User: The target is an Hpt domain-containing protein from an unclassified Sulfitobacter, possibly just one domain of it.

Target: MIDWEQISVLKEAVGPSAFEEIIVVFFLEVEEAKSKLRDSRATKTIRDTLHFVKGSALSLGFIEFSEHCLRAEKELALGESMQPVIEDLFTIYEKSKLQFLTSCGSKSRAIAQTAPKFHHS

Starting binder: NFKRPPSRLFLLIYAHLKKEEKENPEKGEIVKKAIEILEEHIKEQYGDEADDFLELAEEFYKEKFN

This is the structural model for those sequences.
Amino acid sequence: MIDWEQISVLKEAVGPSAFEEIIVVFFLEVEEAKSKLRDSRATKTIRDTLHFVKGSALSLGFIEFSEHCLRAEKELALGESMQPVIEDLFTIYEKSKLQFLTSCGSKSRAIAQTAPKFHHS
Amino acid sequence: NFKRPPSRLFLLIYAHLKKEEKENPEKGEIVKKAIEILEEHIKEQYGDEADDFLELAEEFYKEKFN
């Protein structure tokens, strides 16, 4: 679930150019976080990463993704196995990203298609 | 003493909103609403540390646009 009122208010307030910059930064931050969560076994690194990306998601209005980040933080604190938690978190992010890009048009879609995971060799 | 600083995105959003507040007063109500939403989320997530993060965001705005 995305808070579309929050996103609409932000876009109107900052204008389309600044809003595009904000969206690019958000997606770059989340891709960096996904890499850290996939690669790290350090509890502190995982917790710090979840905390930062939770704040980013909330600041933009990715409410469901933010709630799953919070749940993941709690599960980490309880000593739960993080692999299924992180996989679920990535699924929620990709769902939210698709919902956002479908609503925002071609510019945001082009940015998403340049995600670093896509690598032809 | 920031043990869990806010995200870079929070700082960027805040800075753009403050710039618009200063430069486009005709947008005053929508910009004010956007800042209130952002501050409410920061206060909810960071509790007692929220004022420190808002101060950091004000400093970032000044460095970015002043």

How does this minibinder sit?

Reply: All structures and binding outcomes here come from computed models of the interface, not from measurement. The binder's first helix lays L9, L12, I13, H16 and L17 across a largely hydrophobic target patch that includes L10, V14, I22, V25 and F26, while binder R8 pairs with target E29. The second helix runs from target A13 and V9 past Q6 toward L58 and H51.

User: What does H16K do?

Reply: Binder H16 packs against target V14, A18 and I22 and hydrogen-bonds to E21. The mutant is predicted to bind about as well as the start, which remains the incumbent. Lysine forms a salt bridge with E21 and keeps I22 but leaves V14 and A18, so charge pairing may offset lost packing.

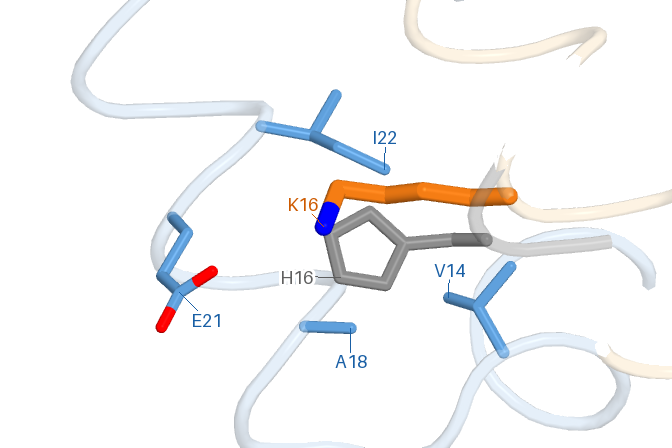
H16K near target V14, A18, E21 and I22, with the old side chain gray, the new one orange and target residues blue. The close-ups each come from a single predicted structure, whose polar contacts are dashed; some don't hold up in repeat predictions, and the text doesn't count them.

User: And P5L+L12I?

Reply: Binder P5 grazes target F52, and L12 rests on target E21, I22 and V25. Predicted binding hardly moves, so neither substitution is kept. L5 only brushes target H51 and I12 has no steady contact, while binder F10 settles against target S59. The contacts don't explain why losing the leucine's packing costs so little.

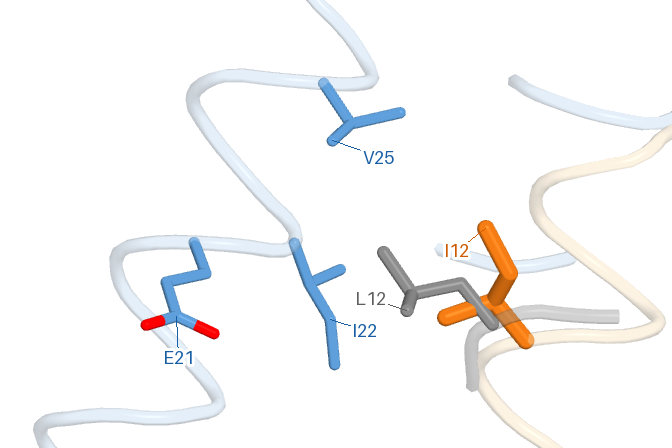
L12I beside target E21, I22 and V25.

User: What about F10Y?

Reply: Binder F10 makes only glancing contact with target S59. This mutant is a better predicted binder and becomes the incumbent. Tyrosine hydrogen-bonds to the backbone of target G55 and packs on G55 and S59. Glycine leaves its backbone accessible, so the added hydroxyl plausibly anchors the ring there. Elsewhere, binder Q45 gains a hydrogen bond to target H51, while S7 loses its bond to target S56.

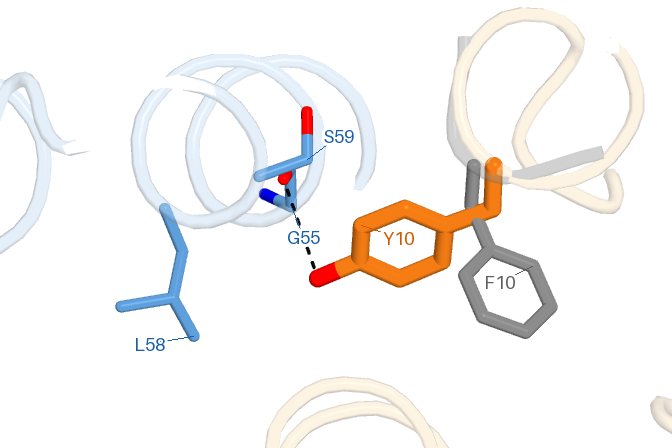
F10Y with target G55, L58 and S59.

User: How does P6I fare?

Reply: Binder P6, in the loop before the first helix, skims target F52. The substitution gives a better predicted binder and joins F10Y in the incumbent. Isoleucine scarcely reaches F52 either, but neighbouring binder P5 now packs on it. The benefit may be indirect, with removal of a rigid proline letting the loop settle differently.

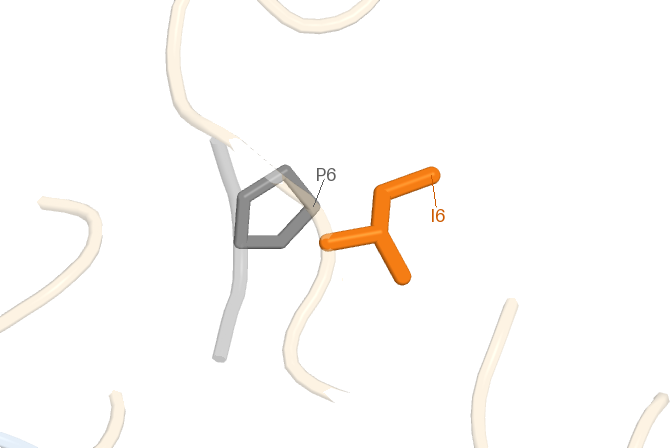
P6I, with no target residue close enough to be drawn.

User: What happens with K33N?

Reply: In the incumbent, binder K33 leans on target V9. The prediction is essentially unchanged, and lysine stays. The shorter asparagine has no lasting target contact, though binder H41 gains a hydrogen bond to target S59. The lysine's packing seems dispensable, or is offset by such shifts.

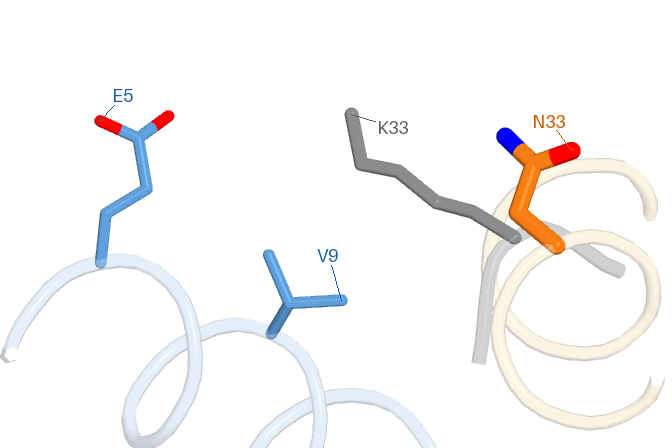
K33N near target E5 and V9.

User: And K64R?

Reply: Binder K64, on the third helix, forms a salt bridge with target E21. The mutant is neither a better nor a poorer predicted binder, and is set aside. Arginine makes the same bridge, so the two positive side chains look interchangeable here.

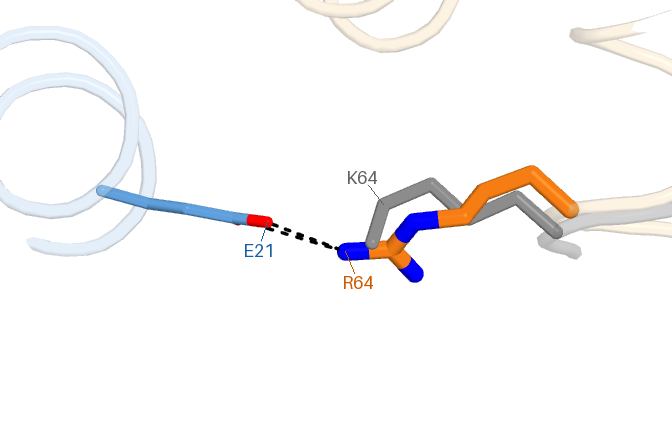
K64R beside target E21.

User: What does Q45E do?

Reply: Binder Q45 packs on target H51 and hydrogen-bonds with it, including through backbone. The result is a poorer predicted binder, so the incumbent keeps glutamine. Glutamate merely grazes target H51 and G55. It has nearly the same shape, but its side chain is negative and cannot donate a hydrogen bond, which may make it a bad match for this spot.

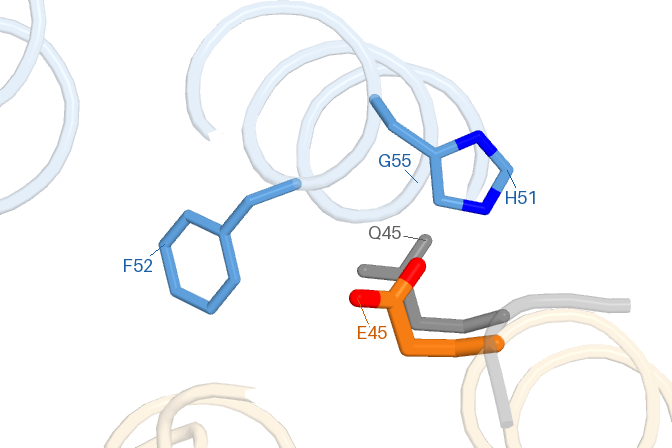
Q45E with target H51, F52 and G55.

User: How about I13M+I37M?

Reply: Binder I13 sits against target L10 and I22, and I37 against target Q6. Together the substitutions make a better predicted binder, and both enter the incumbent. The methionines keep those same partners. Elsewhere, binder R8 gains packing and a salt bridge with target E29, and H41 packs on target S59, while some contacts fade, including a backbone hydrogen bond between binder Q45 and target H51. Flexible, unbranched side chains may let the helices seat more comfortably, but neither substitution can be credited alone.

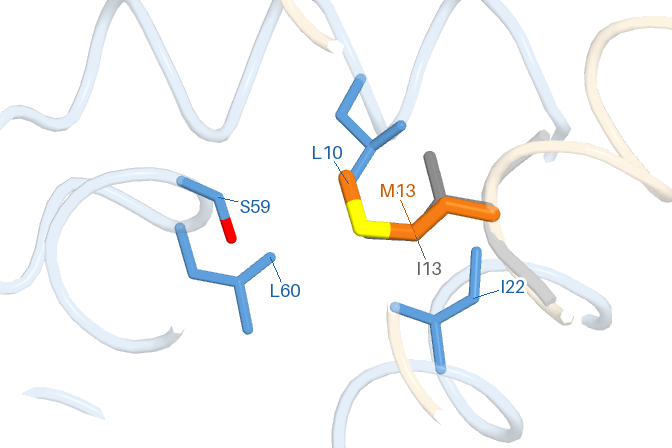
I13M among target L10, I22, S59 and L60.

User: What about E20N?

Reply: Binder E20 lies against target V14. Predicted binding holds level, and the incumbent stands. Asparagine touches V14 too, suggesting that this contact doesn't depend on the charge.

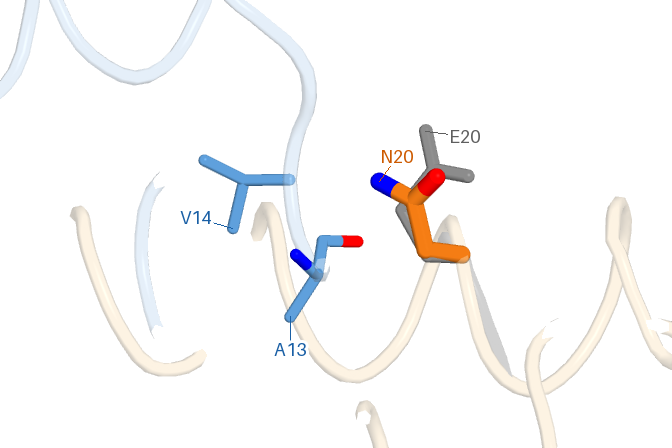
E20N near target A13 and V14.

User: And R8H+Y10K?

Reply: Binder R8 forms salt bridges with target E29 and E32, and also meets E29 through packing and a backbone hydrogen bond. Binder Y10 bonds to the backbone of target G55 and packs on S59. The pair yields a comparable predicted binder and is not carried forward. H8 retains only the backbone bond, while K10 hydrogen-bonds to both the G55 backbone and S59. Binder S7 also gains a bond to target E29, and K33 a salt bridge with target E5. Gains may balance losses, and lysine's bond to G55 fits the idea that a donor suits position 10.

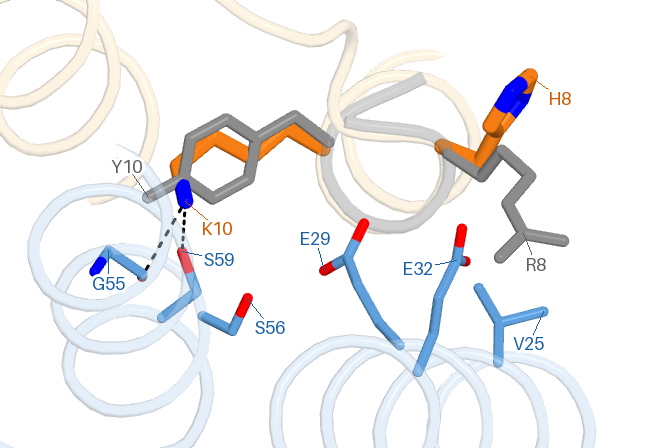
R8H+Y10K with target V25, E29, E32, G55, S56 and S59.

User: What happens with E44L?

Reply: Binder E44 is only just in reach of target H51. There is no real change in predicted binding, so glutamate stays. Leucine is equally remote, probably leaving its hydrophobic surface little to cover.

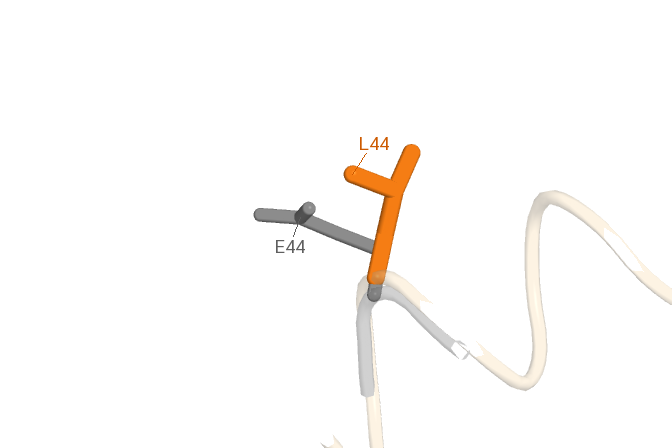
E44L, with no target residue near enough to show.

User: How does M37Q fare?

Reply: Binder M37 packs against target Q6. The mutant ties with the incumbent as a predicted binder and doesn't replace it. Glutamine has no steady target contact, while binder Q45 picks up target F52. This hints that methionine is not essential at 37, though it doesn't settle which half of I13M+I37M matters.

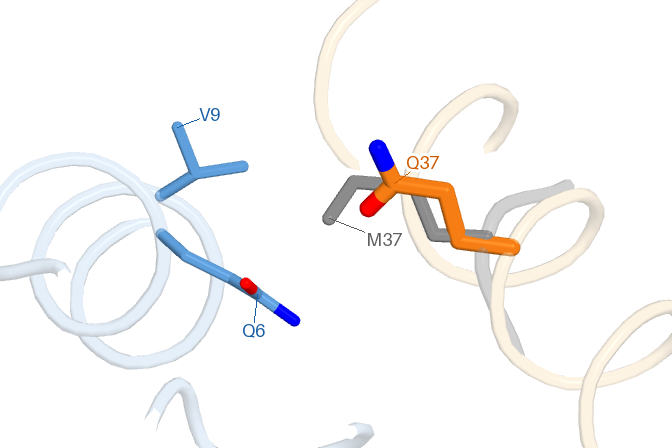
M37Q beside target Q6 and V9.

User: And I30L?

Reply: Binder I30 covers target V9, E12 and A13. The models predict much the same binding, and isoleucine is retained. Leucine keeps E12 and A13 but loses V9, while binder K27 gains a hydrogen bond to the backbone of target E12. This patch apparently accepts either branching pattern.

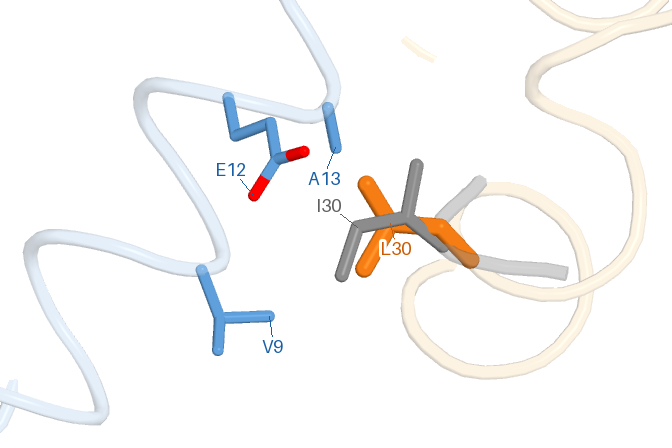
I30L with target V9, E12 and A13.

User: What does L12K+K64Q do?

Reply: Binder L12 packs on target E21, I22 and V25, and K64 pairs with that same E21. Predicted binding comes out even, leaving the incumbent in place. Q64 drops out of contact, but K12 takes over the salt bridge and still touches I22. One lysine may simply be standing in for the other.

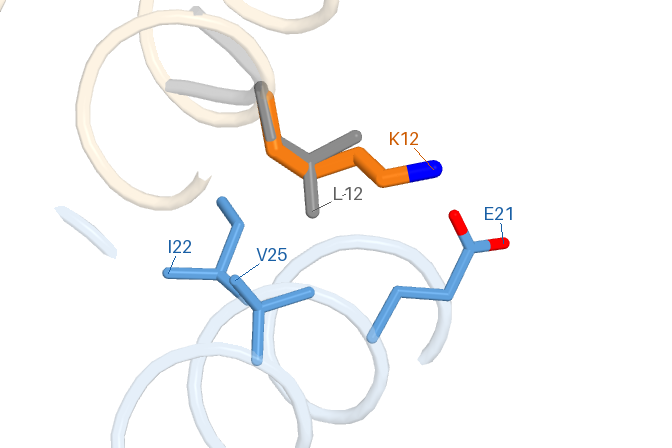
L12K near target E21, I22 and V25.

User: What about K64Y?

Reply: This replaces the binder lysine that bridges to target E21. It makes an equivalent predicted binder and isn't adopted. Tyrosine hydrogen-bonds to E21 instead, suggesting that position 64 needs no positive charge.

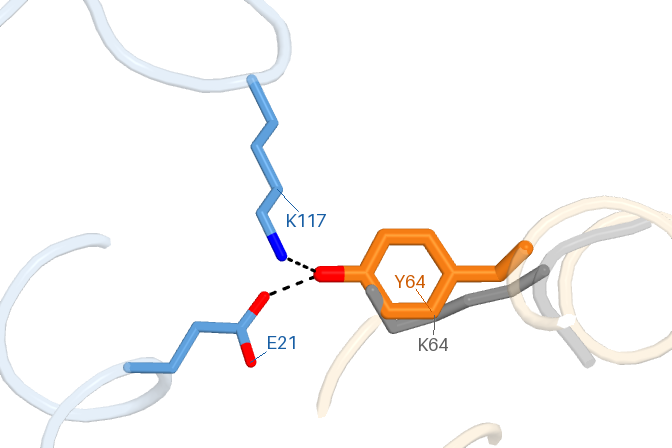
K64Y with target E21 and K117.

User: And Q45F?

Reply: In the current incumbent, binder Q45 only brushes target H51, F52 and G55. The mutant is on a par in predicted binding, so glutamine remains. Phenylalanine packs on H51 and F52 without evident benefit. That a neutral ring is tolerated fits glutamate's charge being the trouble in Q45E, although the two mutants have different backgrounds.

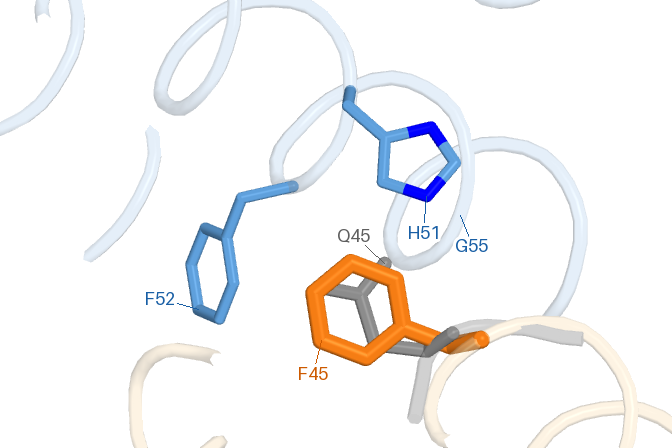
Q45F beside target H51, F52 and G55.

User: How about E44D?

Reply: Binder E44 has just its faint contact with target H51. Predicted binding is again about the same, and the incumbent is unchanged. Aspartate barely reaches H51 either, so, as with leucine, the position seems too peripheral to matter much.

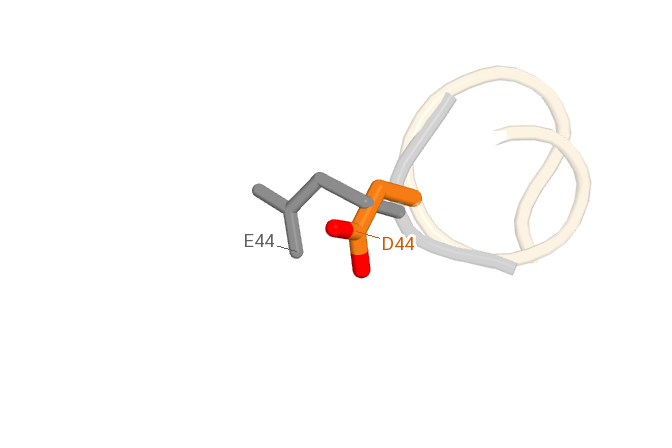
E44D, with no target residue within drawing range.

User: What happens with A34F?

Reply: Binder A34 lightly touches target V9 and A13. The mutant shows no appreciable difference as a predicted binder, and alanine stays. The ring packs on target V9 and L10, but binder I30 and K33 lose V9, and Y10 loses its packing on target S59. The added bulk seems to redistribute contact more than add to it.

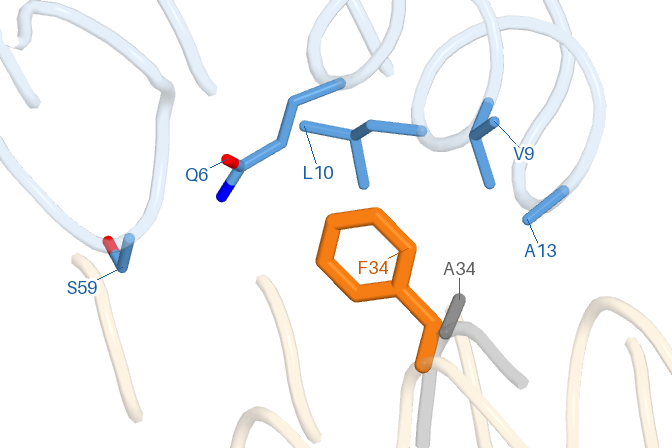
A34F among target Q6, V9, L10, A13 and S59.

User: Which design is best overall, and what does this target want?

Reply: The best carries P6I+F10Y+I13M+I37M. It is a far better predicted binder than the start, and its interface is modelled with confidence.

Final binder: NFKRPISRLYLLMYAHLKKEEKENPEKGEIVKKAIEMLEEHIKEQYGDEADDFLELAEEFYKEKFN

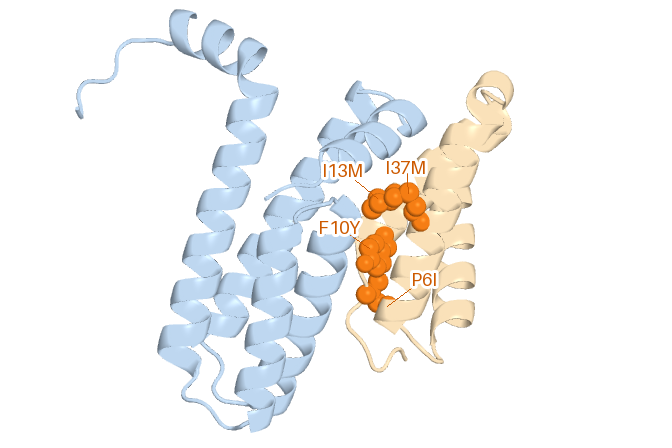
The whole final complex, with the target pale blue, the binder pale orange and side chains that differ from the start as orange spheres.

The predictions favor a hydrophobic first helix, with binder L9 against target I22, F26, S56 and L60, and M13 against target L10 and I22. Binder L12, H16 and L17 extend that face, while I30 and V31 cover target A13. Positions 9, 17 and 31 are never varied, so their importance rests on contacts alone. Position 10 favors a long hydrogen-bond donor that reaches the backbone of target G55, and position 6 favors isoleucine over proline. Methionines at 13 and 37 are favored as a pair.

Around that core, binder R8 meets target E29 and E32, while target E21 accepts charged or neutral hydrogen-bonding partners, with no predicted gain from swapping among them. Binder positions 20, 33, 44 and 64 tolerate the changes tried, and aromatic bulk at 34 or 45 brings no predicted advantage. The substitution to avoid is glutamate at binder position 45, where the predictions favor a neutral side chain beside target H51.